Changing a nanobody against a DUF2218 domain-containing protein

The target, a DUF2218 domain-containing protein from Gammaproteobacteria: MKYAITYIETEKASKYLSVLCRHFSRKVAATWNEAHGEINFPVGRCMMIVNDNELLIECRSKDEEQLEKQQTIIDSHLHLFSRREPIEAVWQYSTQPARVVTN

The starting nanobody (both chains are numbered sequentially, with no antibody scheme): EVQLQASGGGFVQPGGSLRLSCAASGSTFSDYMMGWFRQAPGKEREFVSAIDADGGDESYYADSVKGRFTISRDNSKNTVYLQMNSLRAEDTATYYCAPIPFFKPVNSYDYWGQGTQVTVSS

Backbone model:
């Protein structure tokens, strides 16, 4: 598994999570609330977590090609939805997942 | 397949107004977030505005058009509109409408159609 991870500081963290999940839910399986979101693309899984004013986005795909496709989709849509505050996500690549809080 | 036809372009003086329309065919129009894009000669196509799908209420604007352009839609007519006020020479471009994609980056739609020309000149 290949991972692309970004942490975005914004007062609108929960809004961006909700807008992203709602948009993609029209065509793919997505589940979300104000603190957690998951989008299941054909090319991989995107998971989002809000902690205070931090939006964690984790893209997971089986290889680098699929990961790049997923990340580019997410990044371009985030840029569209965040027009009021210029956000430049900095992505870190790993073979390890971000820490996930379950329960 | 959704087919999109943009219209309403023309020649206008600086400070003038135009209203663009984009009619779509197909029964799933209300499921799509719709966008306006433009391309001037020698420049890359750029995002202008987008309006959320049915059940959403958000509209988005490029900084260069914010406060001057208004996007709207009428799902009963399968049509999206762009009201352009206080037009400037830099707004001169061919204007295109397209659905915001789900499986591709924004602004990567393969079939943009003819577009409609807007020319702002004194």
């Amino acid at each position: 598994m290949k991972y692309a991870i970004t942490y975005i500081e914004t007062e609108k963290a929960s809004k961006y999570l909700s807008v992203l999940c709602r948009h993609f839910s029209r065509k793919v399986a997505a589940t979300w609330n104000e603190a957690h979101g998951e989008i299941n693309f054909p090319v991989g899984r995107c998971m989002m977590i809000v902690n205070d004013n931090e939006l964690l986005i984790e893209c997971r795909s089986k290889d680098e090609e699929q990961l790049e496709k997923q990340q580019t989709i997410i990044d371009s849509h985030l840029h569209l939805f965040s027009r009021r505050e210029p956000i430049e996500a900095v992505w870190q690549y790993s073979t390890q997942p971000a820490r996930v809080v379950t329960n | 397949e959704v087919q999109l036809q943009a219209s309403g372009g023309g020649f206008v003086q600086p400070g003038g107004s135009l209203r663009l329309s984009c009619a779509a065919s197909g029964s799933t129009f209300s499921d799509y977030m719709m966008g306006w894009f433009r391309q001037a000669p020698g420049k890359e196509r750029e995002f202008v505005s987008a309006i959320d799908a049915d059940g959403g209420d958000e509209s988005y604007y490029a900084d260069s058009v914010k406060g001057r352009f208004t996007i709207s839609r009428d799902n009963s007519k399968n049509t999206v509109y762009l009201q352009m006020n206080s037009l400037r020479a830099e707004d001169t471009a061919t204007y295109y409408c397209a659905p915001i994609p789900f499986f591709k980056p924004v602004n990567s739609y393969d079939y943009w159609g003819q577009g409609t020309q807007v020319t702002v000149s004194s």

All structures and all gains or losses in binding were predicted by computation, and none was checked by experiment.

1. I100S made predicted binding much weaker than that of the starting nanobody, which was the first template (the best design so far). In the binder's CDR3 loop, I100 had rested against the target's helical residues H23 and L80, whereas the variant could not be placed reliably. Serine is small and polar, so it probably left a greasy patch uncovered. The change was dropped.

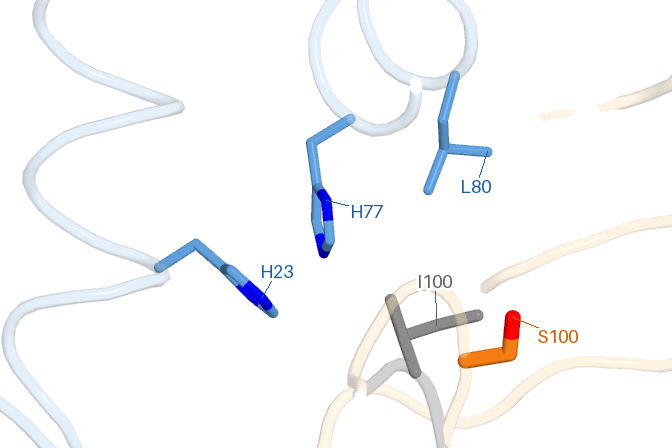
I100S is overlaid on the template's pose near H23, H77 and L80, with the old side chain gray, the new one orange and target residues blue. Throughout, dashed lines are the polar contacts of just the one model drawn; the text counts only contacts that most of the models share.

2. With E58W+I100F+F103W, predicted binding was far weaker, and the template stayed. The binder's E58, in CDR2, had formed a salt bridge with target K15, while F103, in CDR3, had lain against target V28 and P42. No trustworthy pose emerged. Losing the charge pair or crowding the interface with larger rings could each have been responsible.

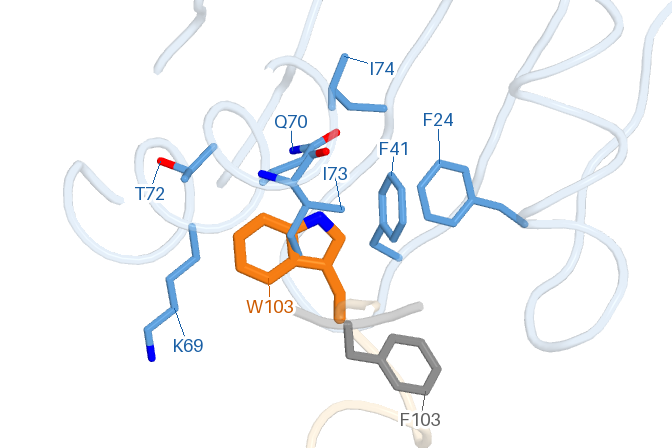
F103W is overlaid on the template's pose near target F24, F41, T72 and I73.

3. P105H was set aside after predicted binding fell steeply. The CDR3 proline had sat against target T72, and the histidine variant had no dependable placement. Proline is compact and restricts the backbone, so this single change may have cost both a close fit and the loop's shape.

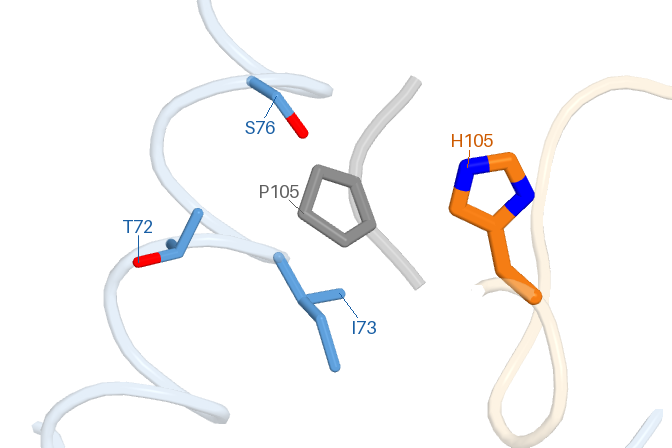
P105H is overlaid on the template's pose beside target T72, I73 and S76.

4. M33I+I100L+F102Y gave stronger predicted binding and became the template. L100 kept the target contacts H23 and L80 and also reached H77 and F81. In CDR1, I33 traded target L80 for H23 while retaining F81. Y102, in CDR3, stayed against target H23, R26 and K27 but left F24, and the binder's A53 and D54 lost their hold on R26. Leucine branches farther from the backbone than isoleucine and may have filled the space between the target's helices better, although no change was tested alone.

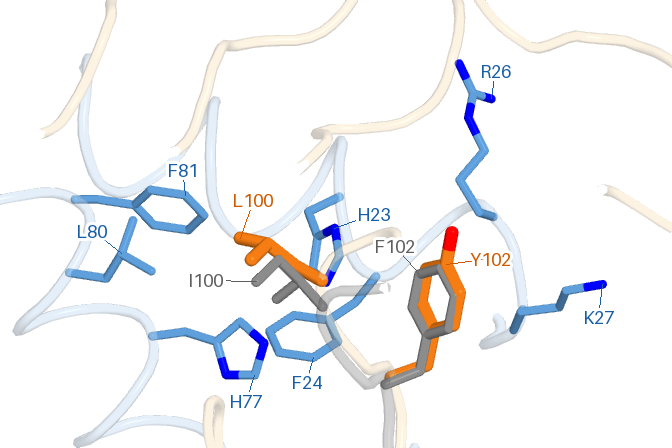
F102Y and I100L are shown among target H23, F24, R26, K27, H77, L80 and F81.

5. Predicted binding became much weaker with D31Q+Y102M+V106E, which was discarded. In the template, the CDR1 residue D31 had made a backbone hydrogen bond to target R26. V106, in CDR3, had made one to target S76 and nestled against S76, H77 and L80. The variant's position was uncertain. Placing a charge beside L80 or removing the ring at binder position 102 were both plausible causes.

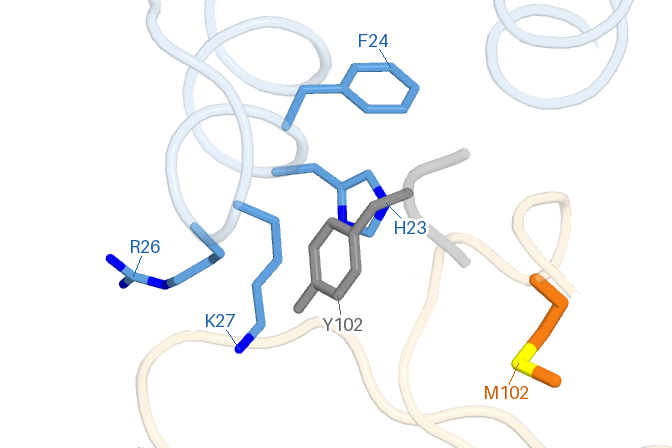
Y102M is overlaid on the template's pose near target H23, F24, R26 and K27.

6. K104N alone left predicted binding far weaker, so the template was kept. Lysine and asparagine at this CDR3 position both only grazed target I73 and H77. Elsewhere, the binder's framework residue F47 lost contact with target R83. These small differences did not explain so large a fall.

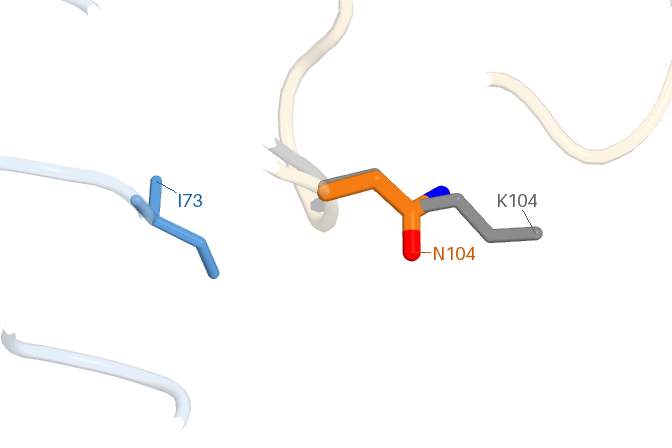
K104N is shown beside target I73.

7. Y32D strengthened predicted binding and was carried forward. This CDR1 tyrosine had touched target K27 in the starting design, but it had no persistent partner in the template, and neither did the aspartate. The binder's P105 gained contact with target I73. The benefit was probably indirect, perhaps through loop positioning or a general attraction to the target's positively charged R26 and K27.

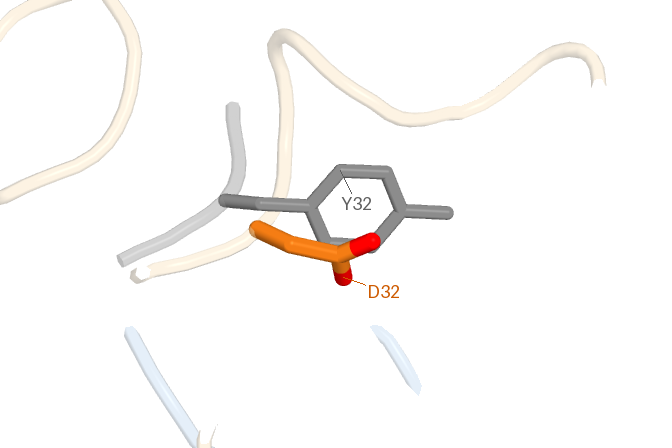
Y32D is shown with no target residue close enough to draw.

8. A53G+K104N+Y109P produced stronger predicted binding and formed the next template. Binder positions 53 (CDR2) and 109 (CDR3) had no lasting target contact before or after, and 104 still only brushed I73 and H77. The framework's D63 gained a salt bridge with target R83, while binder F47, E58 and P105 lost packing against R83, K15 and I73, respectively. Flexible glycine and rigid proline may have reshaped the loops. K104N had fared poorly alone in step 6, so its effect may depend on the surrounding sequence, or the other changes may have outweighed it.

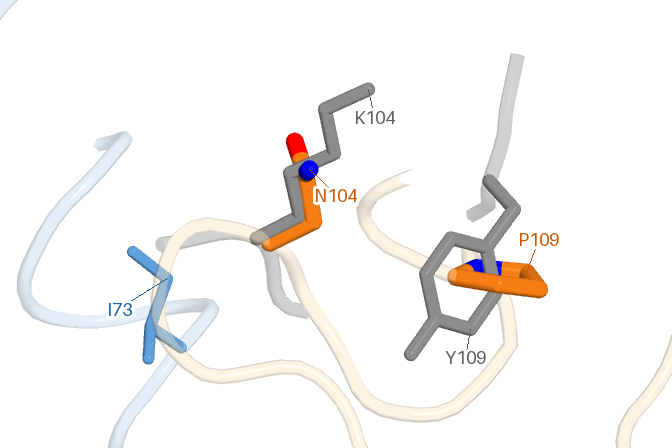
K104N and Y109P are shown with target I73.

9. After P101A, predicted binding was much weaker, and the proline was retained. This CDR3 residue had hydrogen-bonded through its backbone to target H23 and H77. Alanine offers the same backbone carbonyl, yet the variant had no convincing pose. The proline ring therefore probably mattered by holding that carbonyl in place.

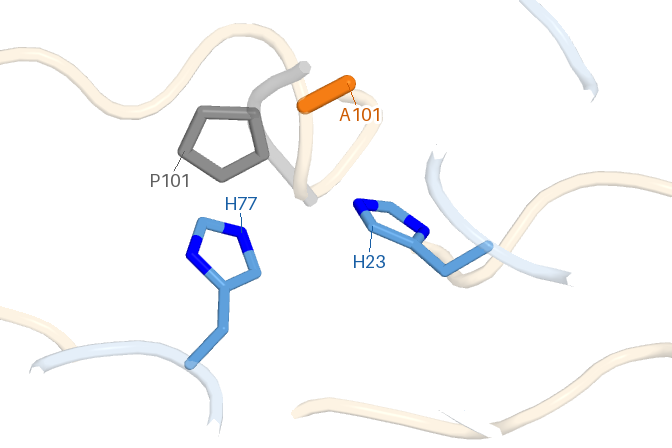
P101A is overlaid on the template's pose beside target H23 and H77.

10. Y102L+F103Y+P105G sharply weakened predicted binding and was not adopted. The template's Y102 had covered target H23, R26 and K27, F103 had met K27, V28 and P42, and P105 had touched T72. The variant could not be positioned with confidence. It lost a ring, added a hydroxyl near nonpolar residues and loosened the backbone, any of which might have unsettled CDR3.

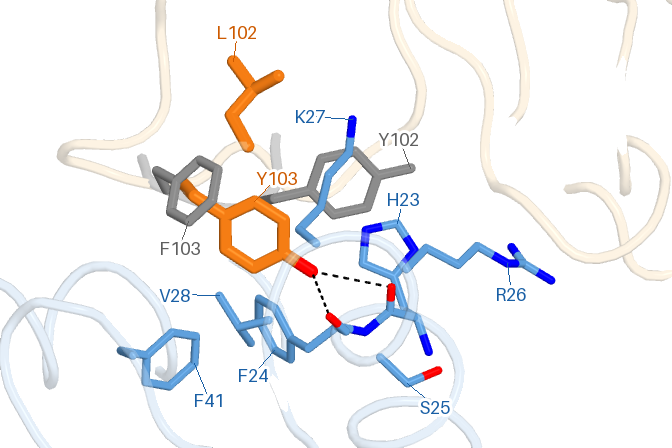
Y102L and F103Y are shown near target H23, F24, R26, K27, V28 and F41.

11. For N104A+P105D+V106S, predicted binding was far below the template's, which remained in place. N104 had made little contact, but P105 and V106 had lain along the target helix bearing T72, S76, H77 and L80. No reliable arrangement was found. Aspartate and serine favor water, so they probably suited this surface less well than the nonpolar residues they replaced.

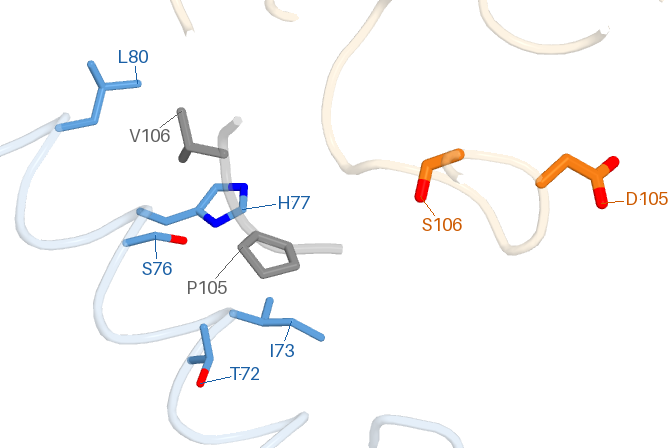
V106S and P105D are overlaid on the template's pose near target T72, I73, S76, H77 and L80.

12. D31E+P101N+Y102F was rejected, with much weaker predicted binding. The template's backbone bonds from D31 to target R26 and from P101 to target H23 and H77 could not be assessed in the uncertain pose. Phenylalanine at 102 had worked in the starting model, so step 9 made the loss of proline the likeliest suspect.

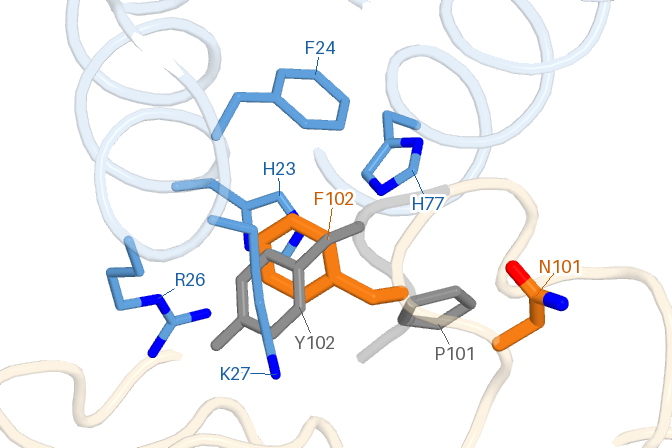
Y102F and P101N are shown near target H23, F24, R26, K27 and H77.

13. Predicted binding weakened greatly with I33Y+P105V+V106Q, and the template stood. I33 had fitted against target H23 and F81, with P105 at T72 and V106 at S76, H77 and L80. The variant settled into no credible pose. Tyrosine may have been too bulky or glutamine too polar, and replacing P105 had already proved costly in step 3.

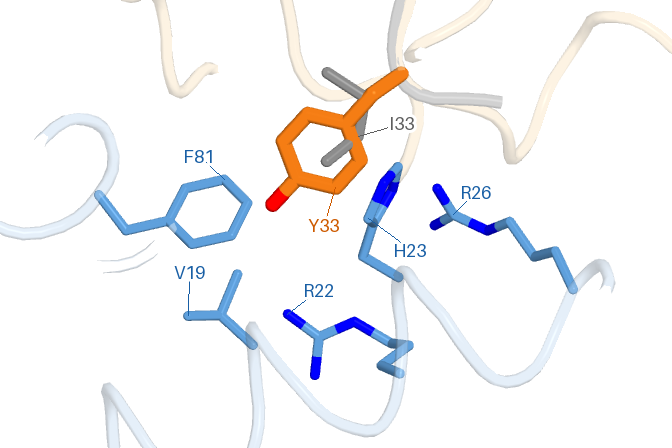
I33Y is overlaid on the template's pose near target V19, R22, H23, R26 and F81.

14. D31E+D52K+Y102F led to far weaker predicted binding and was dropped. D52, in CDR2, had only skimmed target R26 in the template, although it had paired with target R22 at the start. The variant's placement was unreliable. Lysine near those arginines could have been repelled, but D31E and Y102F, both shared with step 12, could also have contributed.

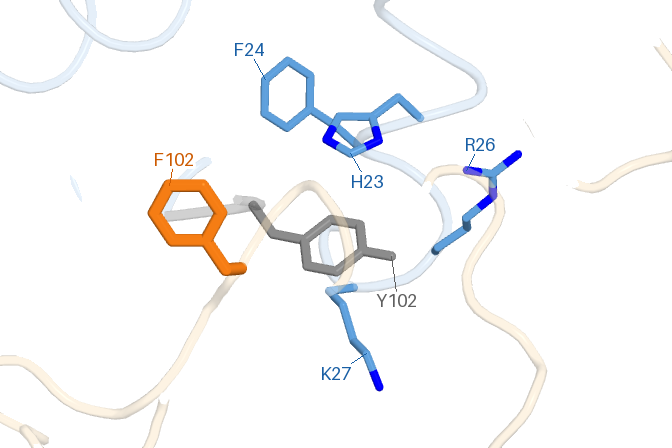
Y102F is overlaid on the template's pose beside target H23, F24, R26 and K27.

15. With G53L+L100I+N104G, predicted binding was weaker, and the template was unchanged. I100 kept target H23 and L80 and added a backbone hydrogen bond to H23, but no longer packed against H77 or F81. L53 found no stable partner, and G104 remained marginal. Binder D54 gained a salt bridge with target R22, while D63 lost its bridge with R83. This echoed step 4 in favoring leucine at 100, again without isolating it.

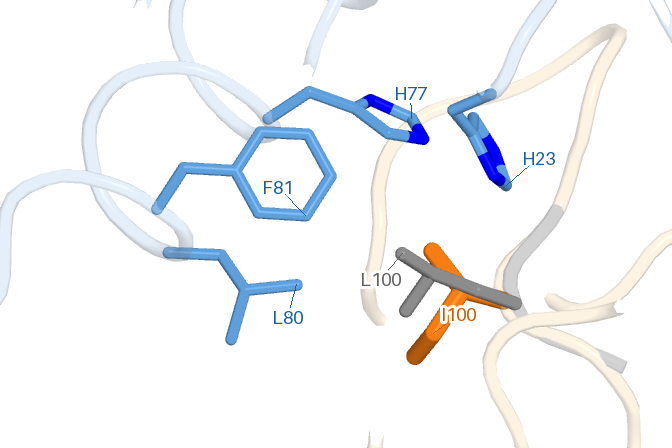
L100I is shown among target H23, H77, L80 and F81.

16. I33D+P101M+F103Y left predicted binding much weaker and was not kept. No dependable pose was available for comparing contacts. Aspartate put a charge where I33 had met target H23 and F81, and methionine removed the proline that had bonded to H23 and H77. Either might have sufficed, so little could be inferred about tyrosine at 103.

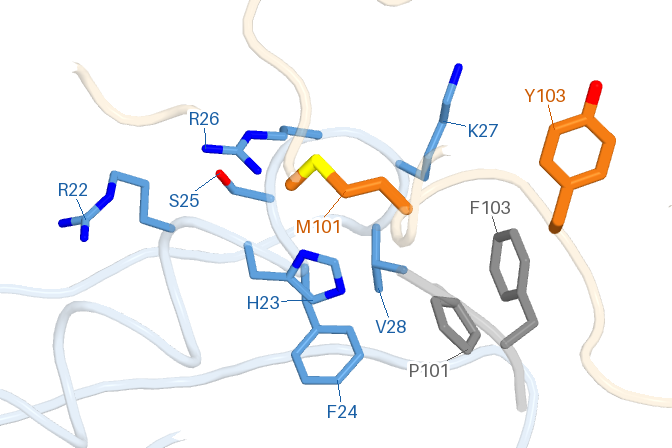
P101M and F103Y are overlaid on the template's pose near target H23, F24, R26, K27 and V28.

17. Under D31E+I33V+Y102E, predicted binding was far weaker, and the template was retained. The variant's pose was doubtful. Valine offered less bulk against target H23 and F81, while glutamate, although opposite in charge to target R26 and K27, lacked the ring that had lain across them. D31E had also accompanied the losses in steps 12 and 14, but was never tested alone.

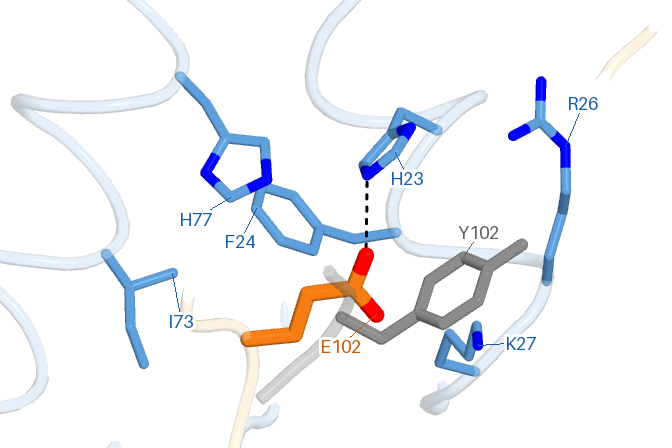
Y102E is shown near target H23, F24, R26, K27, I73 and H77.

The best design was the template from step 8, carrying Y32D+M33I+A53G+I100L+F102Y+K104N+Y109P. Its predicted binding was much stronger than that of the starting nanobody, and its interface was modelled with confidence.

Its sequence: EVQLQASGGGFVQPGGSLRLSCAASGSTFSDDIMGWFRQAPGKEREFVSAIDGDGGDESYYADSVKGRFTISRDNSKNTVYLQMNSLRAEDTATYYCAPLPYFNPVNSPDYWGQGTQVTVSS

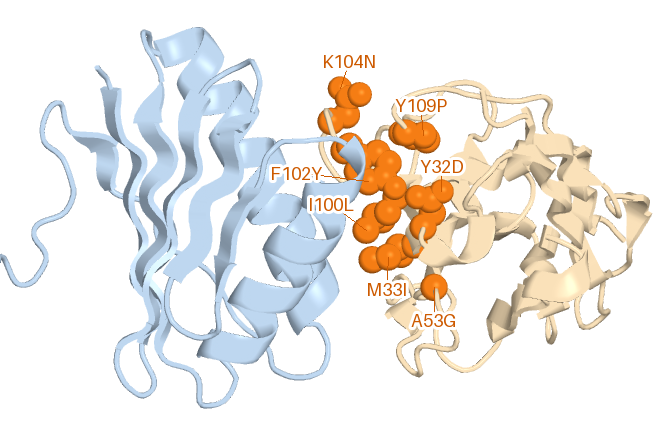
The whole final complex is shown with the target pale blue, the binder pale orange and side chains that differ from the start as orange spheres.

The predictions favored nonpolar coverage of the target's H23, H77, L80 and F81, supplied by the binder's L100, I33 and V106 and supported by framework F47 and Y60. They favored prolines at binder positions 101 and 105, the first presenting its backbone to H23 and H77 and the second resting on T72. Aromatic rings at 102 and 103 covered the target's H23, R26, K27, V28 and P42, although those positions were only changed in combinations. Around this core, acidic binder residues met basic target residues, E58 pairing with K15 and R84 and D63 with R83, while D31 and Y61 made backbone hydrogen bonds to R26 and R83.

The clearest things to avoid, judging from single changes, were a small polar residue at binder position 100 and the loss of either proline. Combined changes also argued, less firmly, against polar residues at 106, bulk or charge at 33, a nonaromatic residue at 102 and a positive charge at 52. Positions with little direct contact, such as 32, 53, 104 and 109, offered room for predicted gains, but the outcomes with K104N suggested judging each such change in its own sequence context.